The target is a Brevundimonas transcriptional regulator with an XRE-family HTH domain.

Target sequence: MSDEPTASDLLKAAIGERLMIWRLALRMSRESVARKADVSVDYVYRLEQGWEDPTVTTLHALALALETNLHELLEVSGEELGLAADNAAKMRPV

Starting nanobody, numbered sequentially along its chain: QVQLVESGGGLVQAEGSLRLSCLVSGDVYNLNLVGWYRQAPGKQREFVARIIIDDYIEYADSVRGRFTISKDNSKKTLYLQMGSLQPEDTAVYYCRLRQRGSYWGQGTQVTVSS

Modelled complex:
């Protein structure tokens, strides 16, 4: 297993954190989001942890469940991506 | 009912500064998913800055480093401190709140002259 996160790992972590903070900002449970997006609650949890690589159509369904759109949901800057990567790296031995 | 009222717009010279305020009133339980958008003549409304929750703040690349978003929960007020203003920042600036719906202010005009 690589000692450093891949670009894919960083992207998944950034998207997961964004899904989580957006959901929390709306005061929505994972159950509510899962029901609206027609996915399992466990899948929402795994996505938020950065452990899943979602399809574009799944991301679209999640955006609709969170009362937003793909453009707004995926609007991640290089700085924001760096913060998500730093959080993920802190959970791994370096 | 939720209302948003922007203020602080005006005419300013290039490299100048302005501070916009957005007073949020009505049945509001927090200032999460609050932000600023702008629309220049003939262009689509574009994202400027937002506070998602707590210290999760994001900026459009075009304003990063020049603009600062902040809020005062006790005053129910959202702010946008705009520095190093350029003519391309000329637009109507809108605040937005997402809480049991999507609410917009009426907008405040910012005009940056050279």
């Amino acid at each position: 297993m690589s000692d450093e996160p891949t670009a894919s790992d960083l992207l998944k972590a950034a998207i997961g954190e964004r899904l989580m903070i957006w959901r929390l900002a709306l005061r929505m449970s994972r159950e509510s989001v899962a029901r609206k997006a027609d996915v399992s609650v466990d899948y929402v949890y795994r996505l938020e942890q950065g452990w899943e690589d979602p399809t574009v159509t799944t991301l679209h369904a999640l955006a609709l469940a969170l009362e937003t759109n793909l453009h707004e949901l995926l609007e991640v800057s290089g700085e924001e991506l760096g913060l998500a990567a730093d959080n993920a790296a802190k959970m791994r031995p370096v | 009912q939720v209302q948003l009222v922007e203020s602080g717009g005006g005419l300013v010279q290039a490299e100048g500064s302005l501070r916009l305020s957005c007073l949020v009133s009505g049945d509001v339980y927090n200032l999460n998913l609050v932000g600023w958008y702008r629309q220049a003549p003939g262009k689509q409304r574009e994202f400027v800055a937002r506070i998602i929750i707590d210290d999760y703040i994001e900026y459009a690349d075009s304003v990063r480093g020049r603009f600062t978003i902040s809020k005062d929960n006790s005053k129910k007020t959202l702010y946008l401190q705009m520095g190093s203003l350029q003519p391309e920042d000329t637009a109507v600036y809108y605040c937005r709140l997402r809480q049991r719906g999507s609410y917009w202010g009426q907008g405040t005009q910012v005009t940056v002259s050279s």

Every structure and outcome here is a computed prediction, untested by experiment.

The first variant makes the change R98I in the binder's CDR3, where arginine forms a salt bridge with target E72 and a hydrogen bond to the backbone of target E67. R98I is predicted to strengthen binding and becomes the incumbent, the best design so far, on which further changes are made. Isoleucine only grazes target W22, L26, E67 and E72, so the contacts do not readily explain the gain.

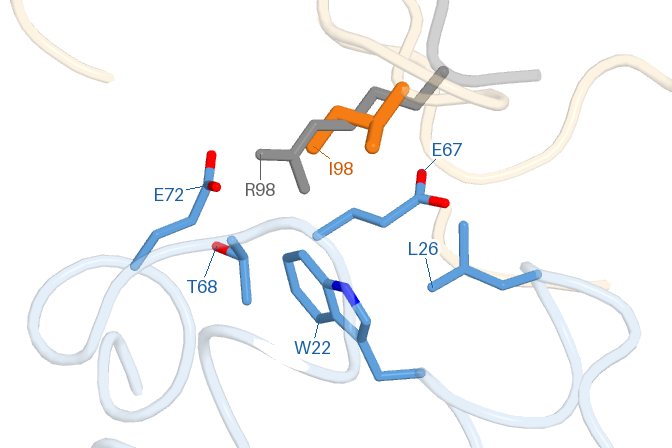
R98I, with the old side chain gray, the new one orange, and target W22, L26, E67, T68 and E72 blue. Dashes in these pictures mark polar contacts in a single prediction; the discussion ignores those that don't recur across predictions.

D55Y changes a CDR2 aspartate that has no lasting contact with the target. Adding it is expected to make binding weaker, and it is set aside. Tyrosine finds no partner either, and although binder N32 gains a hydrogen bond to the backbone of target A25, the loss remains unexplained.

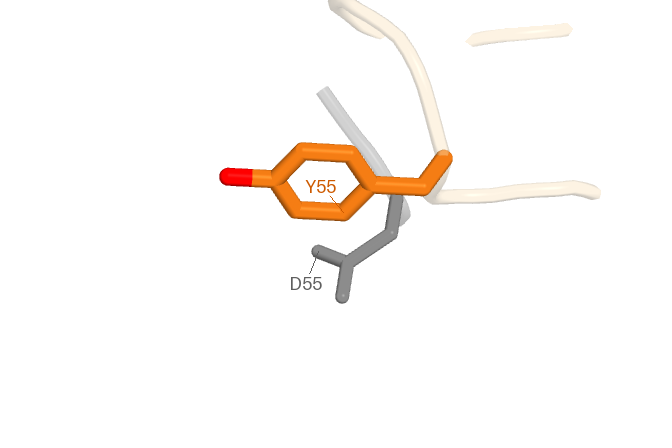
D55Y, with no target residue near enough to draw.

I52F enlarges a CDR2 residue resting against I21 and W22 on a target helix. The predicted call is greatly reduced binding. No reliable binding arrangement emerges, possibly because the ring does not fit where isoleucine sat.

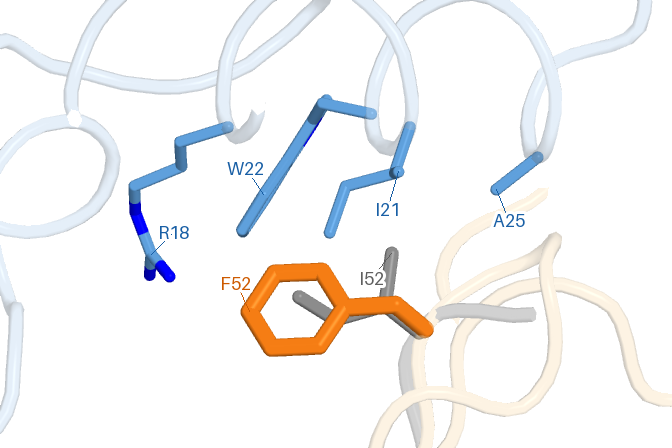
I52F laid onto the earlier pose, beside target R18, I21, W22 and A25.

N30D in CDR1 comes with Y56R and E58D in CDR2. Binder N30 brushes target A25 and R27, Y56 hydrogen-bonds to target E17 and lies against it and I21, and E58 pairs with target R18. Together the changes weaken predicted binding. The new residues form salt bridges with target R27, E17 and R18 respectively, but D58 sits near the like charge of target E80, and binder R50 loses a bridge to target E72. Those costs may outweigh the new pairs.

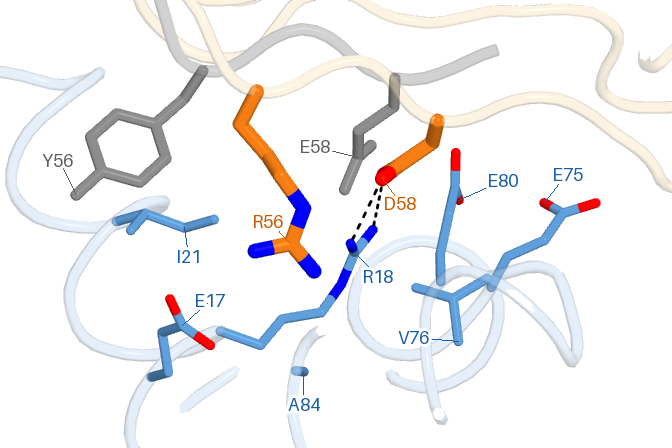
Y56R and E58D, with target residues including E17, R18, I21 and E80.

Q99G and R100G remove two CDR3 side chains. Q99 lightly touches E67 in a target loop, while R100 hydrogen-bonds to it through the binder's backbone. Adding the pair is expected to tighten binding, and both join the incumbent. The backbone bond survives, needing no side chain, and binder I98 now settles against target W22. Glycine's flexibility may let CDR3 fit more closely, though neither change can be credited alone.

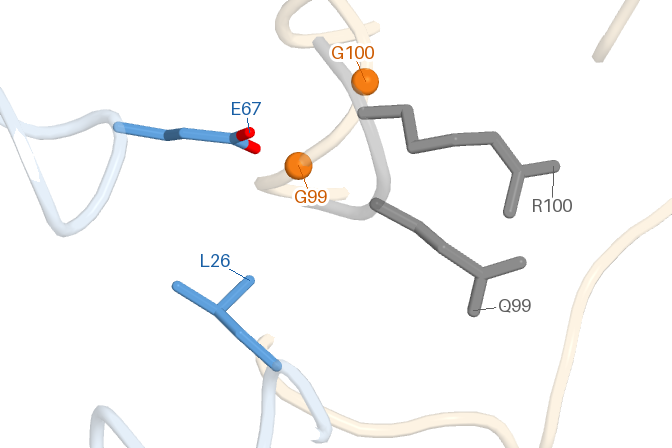
Q99G and R100G beside target L26 and E67.

I52L puts an isomer in place of the isoleucine contacting target I21 and W22. The prediction is a large drop in binding. The binder can no longer be placed with confidence, and since both residues are similarly large and hydrophobic, shape probably matters here.

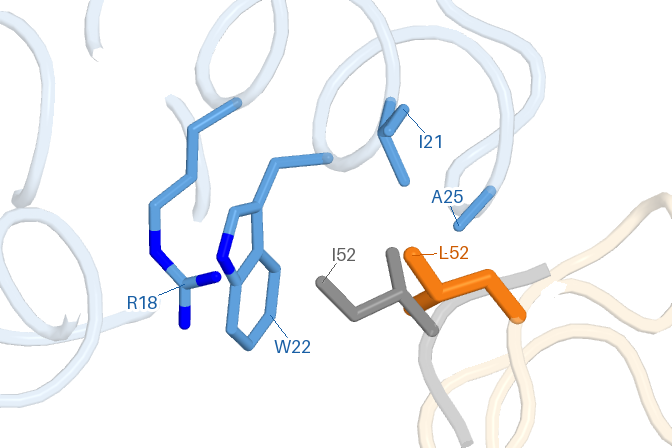
I52L beside target R18, I21, W22 and A25.

The next variant combines I53T, Y56F and I98P. In CDR2, I53 lies against target L24 and A25, and Y56 meets target E17 and I21; in CDR3, I98 touches target W22 and E72. The set sharply weakens predicted binding and yields no dependable pose. Threonine adds polarity at a hydrophobic contact, phenylalanine lacks the hydrogen-bonding hydroxyl, and proline constrains the backbone, so any could contribute.

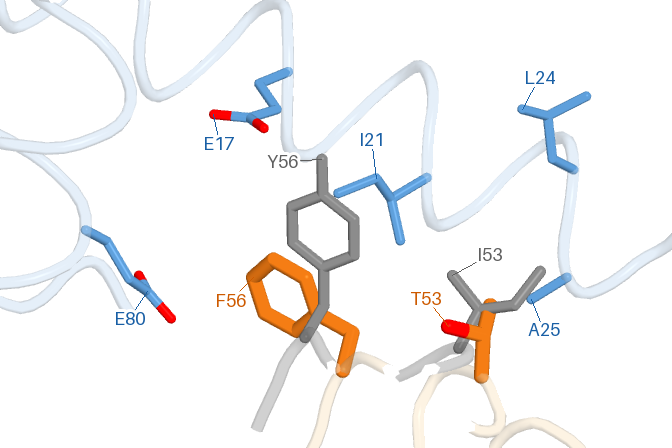
Y56F and I53T with target E17, I21, L24, A25 and E80.

L33I alters the CDR1 leucine nestled against target W22, A25 and L26. Adding it is expected to make binding much weaker. Isoleucine keeps those partners, but binder I53 loses contact with target L24. Branching nearer the backbone may disturb the neighbouring CDR2, although that is thin evidence for so large a loss.

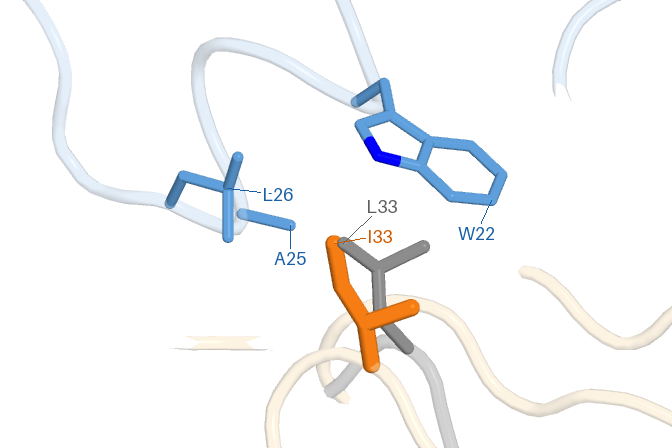
L33I against target W22, A25 and L26.

D55Y and Y56R change adjacent CDR2 residues, the first without a steady partner and the second contacting target E17 and I21. The predicted call is reduced binding. Y55 stays unengaged, while R56 bridges to target E17 but approaches the positive target R18. That repulsion may contribute, as may binder I98 losing its packing against target W22.

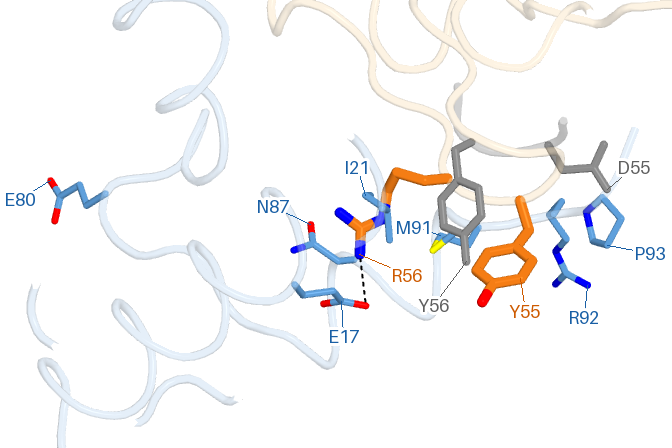
Y56R and D55Y, with target residues including E17, I21 and E80.

Another variant joins L33I, D55Y and Y56R, changing the leucine on target W22, A25 and L26, the unengaged aspartate, and the tyrosine on target E17 and I21. The combination greatly weakens predicted binding. The pose shifts: I33 trades target L26 for I21, binder I52 leaves target W22, and binder I53 leaves target L24 and A25. The bridge from R56 to target E17 and new packing elsewhere apparently cannot repay this loosening of CDR2.

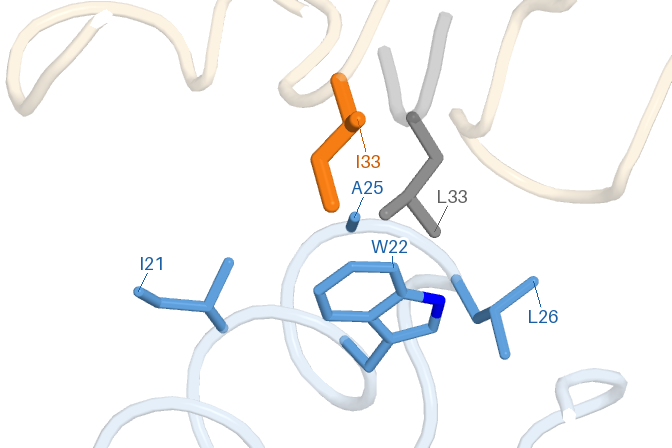
L33I with target I21, W22, A25 and L26.

Y29F, I52V and Y56F each trim a side chain. Y29 in CDR1 leans on target R27, I52 on target I21 and W22, and Y56 on target I21 while bonding to E17. Adding them is expected to make binding far weaker. No trustworthy complex results, which fits a sensitive position 52, but the two lost hydroxyls could also matter.

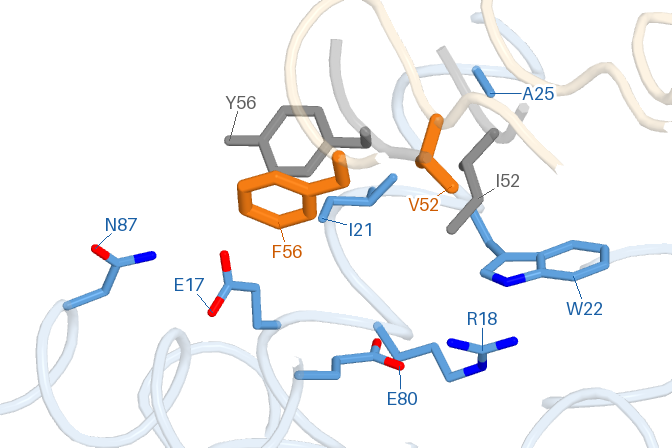
I52V and Y56F, with target residues including E17, I21 and W22.

R96Y replaces the CDR3 arginine that forms a salt bridge with target E72. The prediction is reduced binding. Tyrosine makes no lasting contact, and binder R50 loses its packing against target W22. The missing charge pair is the likely cause.

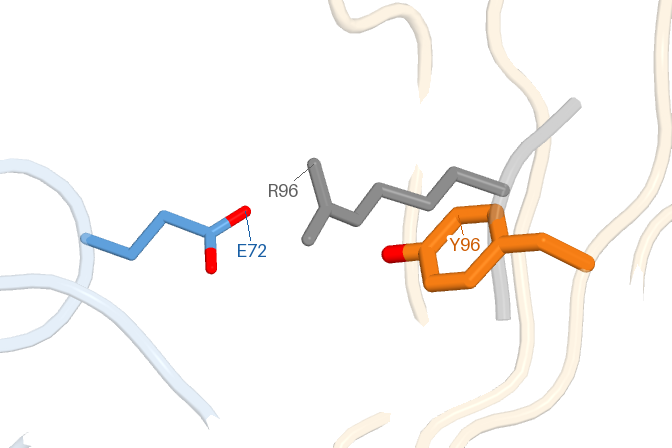
R96Y beside target E72.

L33I, I53G and Y56R come next, still on the incumbent carrying R98I, Q99G and R100G. L33 contacts target W22, A25 and L26, I53 contacts target L24 and A25, and Y56 contacts target E17 and I21. The trio strengthens predicted binding and is carried forward. I33 retains the leucine's partners, G53 only skims target A25, and R56 bridges to target E17 while resting on I21. Binder N32 also gains a hydrogen bond to the backbone of target A25. Since L33I and Y56R previously appeared in losing variants, removing the side chain at 53 may give them room to settle.

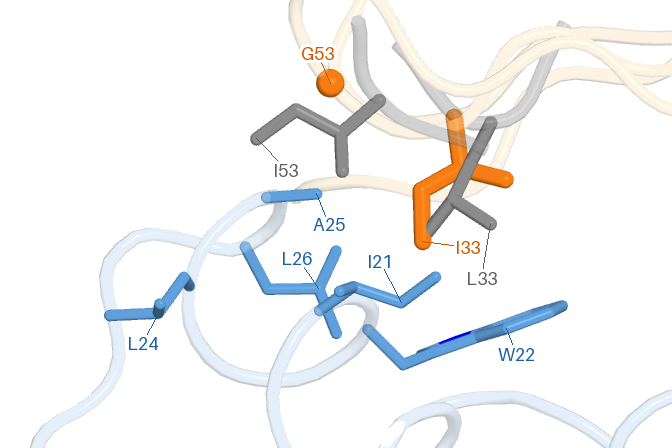
L33I and I53G with target I21, W22, L24, A25 and L26.

R50Q, I52T and E58V all fall in CDR2. R50 lies against target W22 and bridges to E75, I52 covers target I21 and W22, and E58 pairs with target R18. Adding these changes is expected to make binding much weaker. The binder has no convincing placement, plausibly because two salt bridges vanish as a hydrophobic contact turns polar.

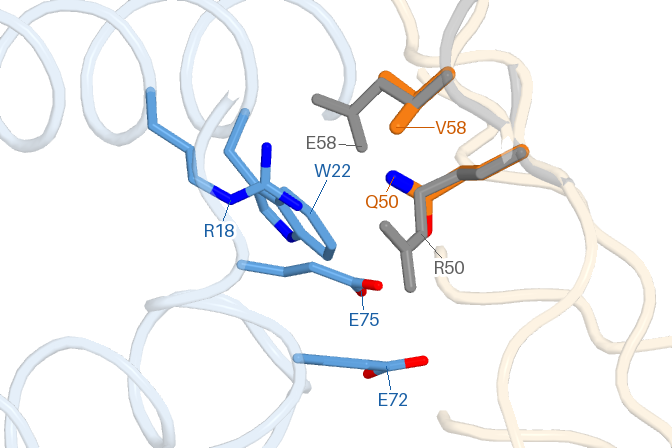
R50Q and E58V laid onto the earlier pose, with target R18, W22, E72 and E75.

G101E changes a CDR3 glycine whose backbone hydrogen-bonds to target E67. The predicted call is greatly reduced binding. That bond disappears, as does binder I98's contact with the same residue. The new glutamate may be repelled by target E67, or the loop may need glycine's backbone freedom.

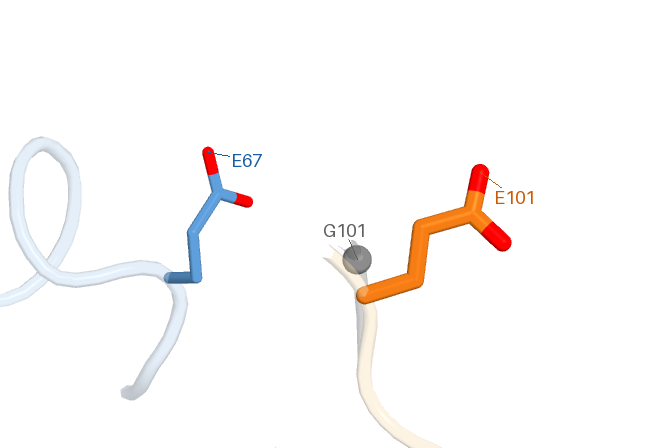
G101E beside target E67.

N32R, R50T and R96E span all three CDRs. N32 bonds to the backbone of target A25, R50 engages target W22 and E75, and R96 pairs with target E72. The changes severely weaken predicted binding, leaving no reliable pose. Removing two positive charges and adding a negative one opposite acidic residues is a plausible cause, though the bulk of R32 may also interfere.

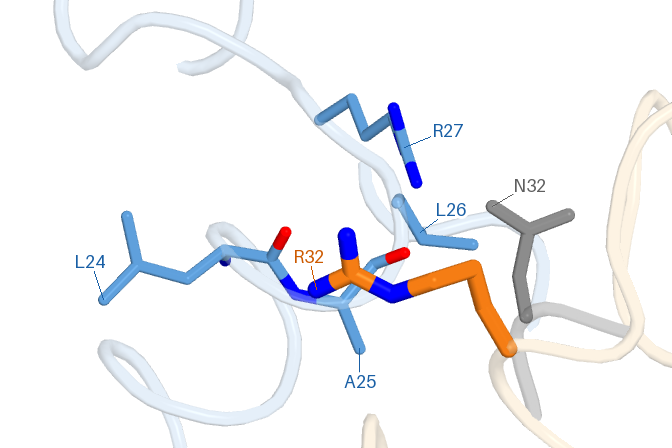
N32R laid onto the earlier pose, with target L24, A25, L26 and R27.

R50Q, R56L and E58I neutralize the CDR2 residues that bridge to target E75, E17 and R18 respectively. Adding them is expected to make binding far weaker. No well-defined complex emerges, suggesting that these charge pairs matter collectively.

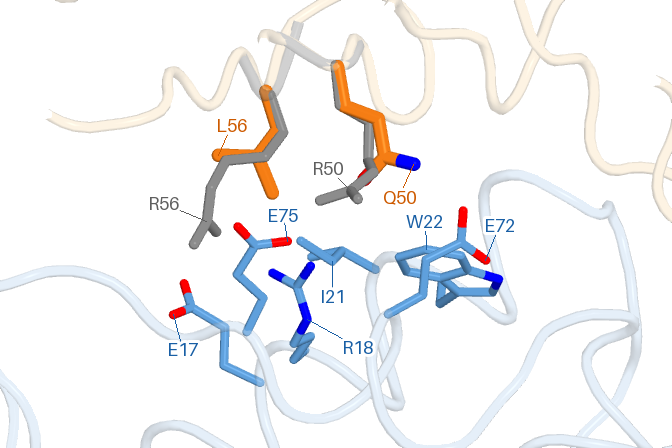
R50Q and R56L laid onto the earlier pose, with target residues including E17, I21, W22 and E75.

D55Y is tried on the present incumbent, where the aspartate still has no steady partner. The prediction is enhanced binding, and the change is kept. Y55 now lies against target I21, L24 and A25, covering hydrophobic surface partly occupied earlier by binder I53. This design differs from the poorly performing L33I, D55Y, Y56R variant only by I53G, so glycine makes the difference in this setting, probably by clearing space for the ring.

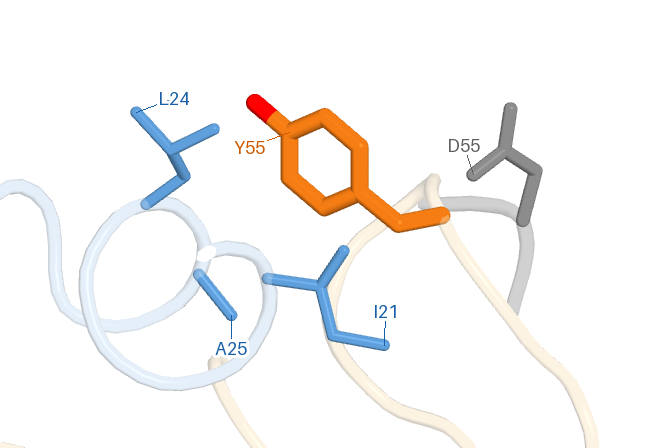
D55Y with the old binder laid onto the new pose, beside target I21, L24 and A25.

R50E reverses the charge of the CDR2 arginine that rests on target W22 and bridges to E75, close to target R18. It greatly weakens predicted binding, and no credible pose remains. Glutamate might suit target R18, but repulsion from target E75 and the loss of arginine's packing probably dominate.

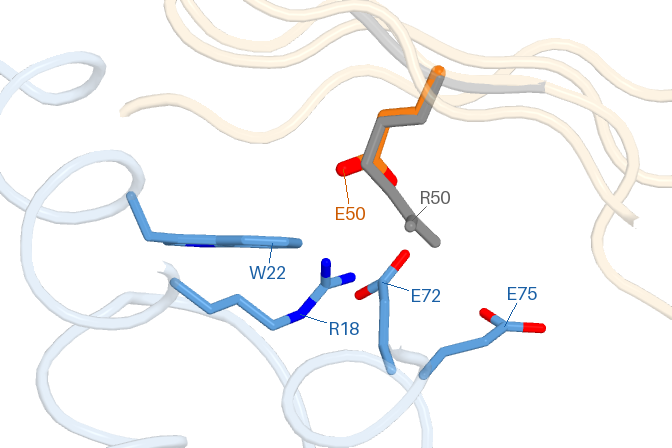
R50E laid onto the earlier pose, with target R18, W22, E72 and E75.

The best design overall carries L33I, I53G, D55Y, Y56R, R98I, Q99G and R100G. Its interface is confidently modelled, and its predicted binding is far better than the starting nanobody's.

Final sequence: QVQLVESGGGLVQAEGSLRLSCLVSGDVYNLNIVGWYRQAPGKQREFVARIIGDYRIEYADSVRGRFTISKDNSKKTLYLQMGSLQPEDTAVYYCRLIGGGSYWGQGTQVTVSS

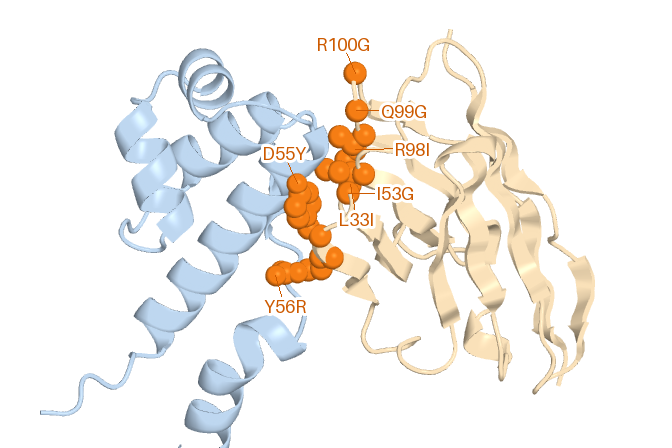
The whole final complex, with the target pale blue, the binder pale orange, and side chains that differ from the start as orange spheres.

The predictions favor a binder that covers the target's helical patch of I21, W22, L24, A25 and L26 with closely fitted hydrophobic side chains. That means isoleucine at binder position 52, supported by I98, with I33 and Y55 favored only in designs that also have G53. Around this patch they favor complementary charges: binder R50 with target E75, binder R96 with target E72, binder R56 with target E17 and E80, and binder E58 with target R18. Glycines at binder positions 99 to 101 offer backbone hydrogen bonds to target E67, and binder N32 bonds to the backbone of target A25. The framework's Y37 and F47, never varied, meet target E72 and E75.

The predictions argue against replacing binder I52, even conservatively, removing the positive charge at 50 or 96, stripping CDR2 of its charged residues, placing glutamate at 101, or introducing I33 or Y55 while isoleucine still occupies position 53.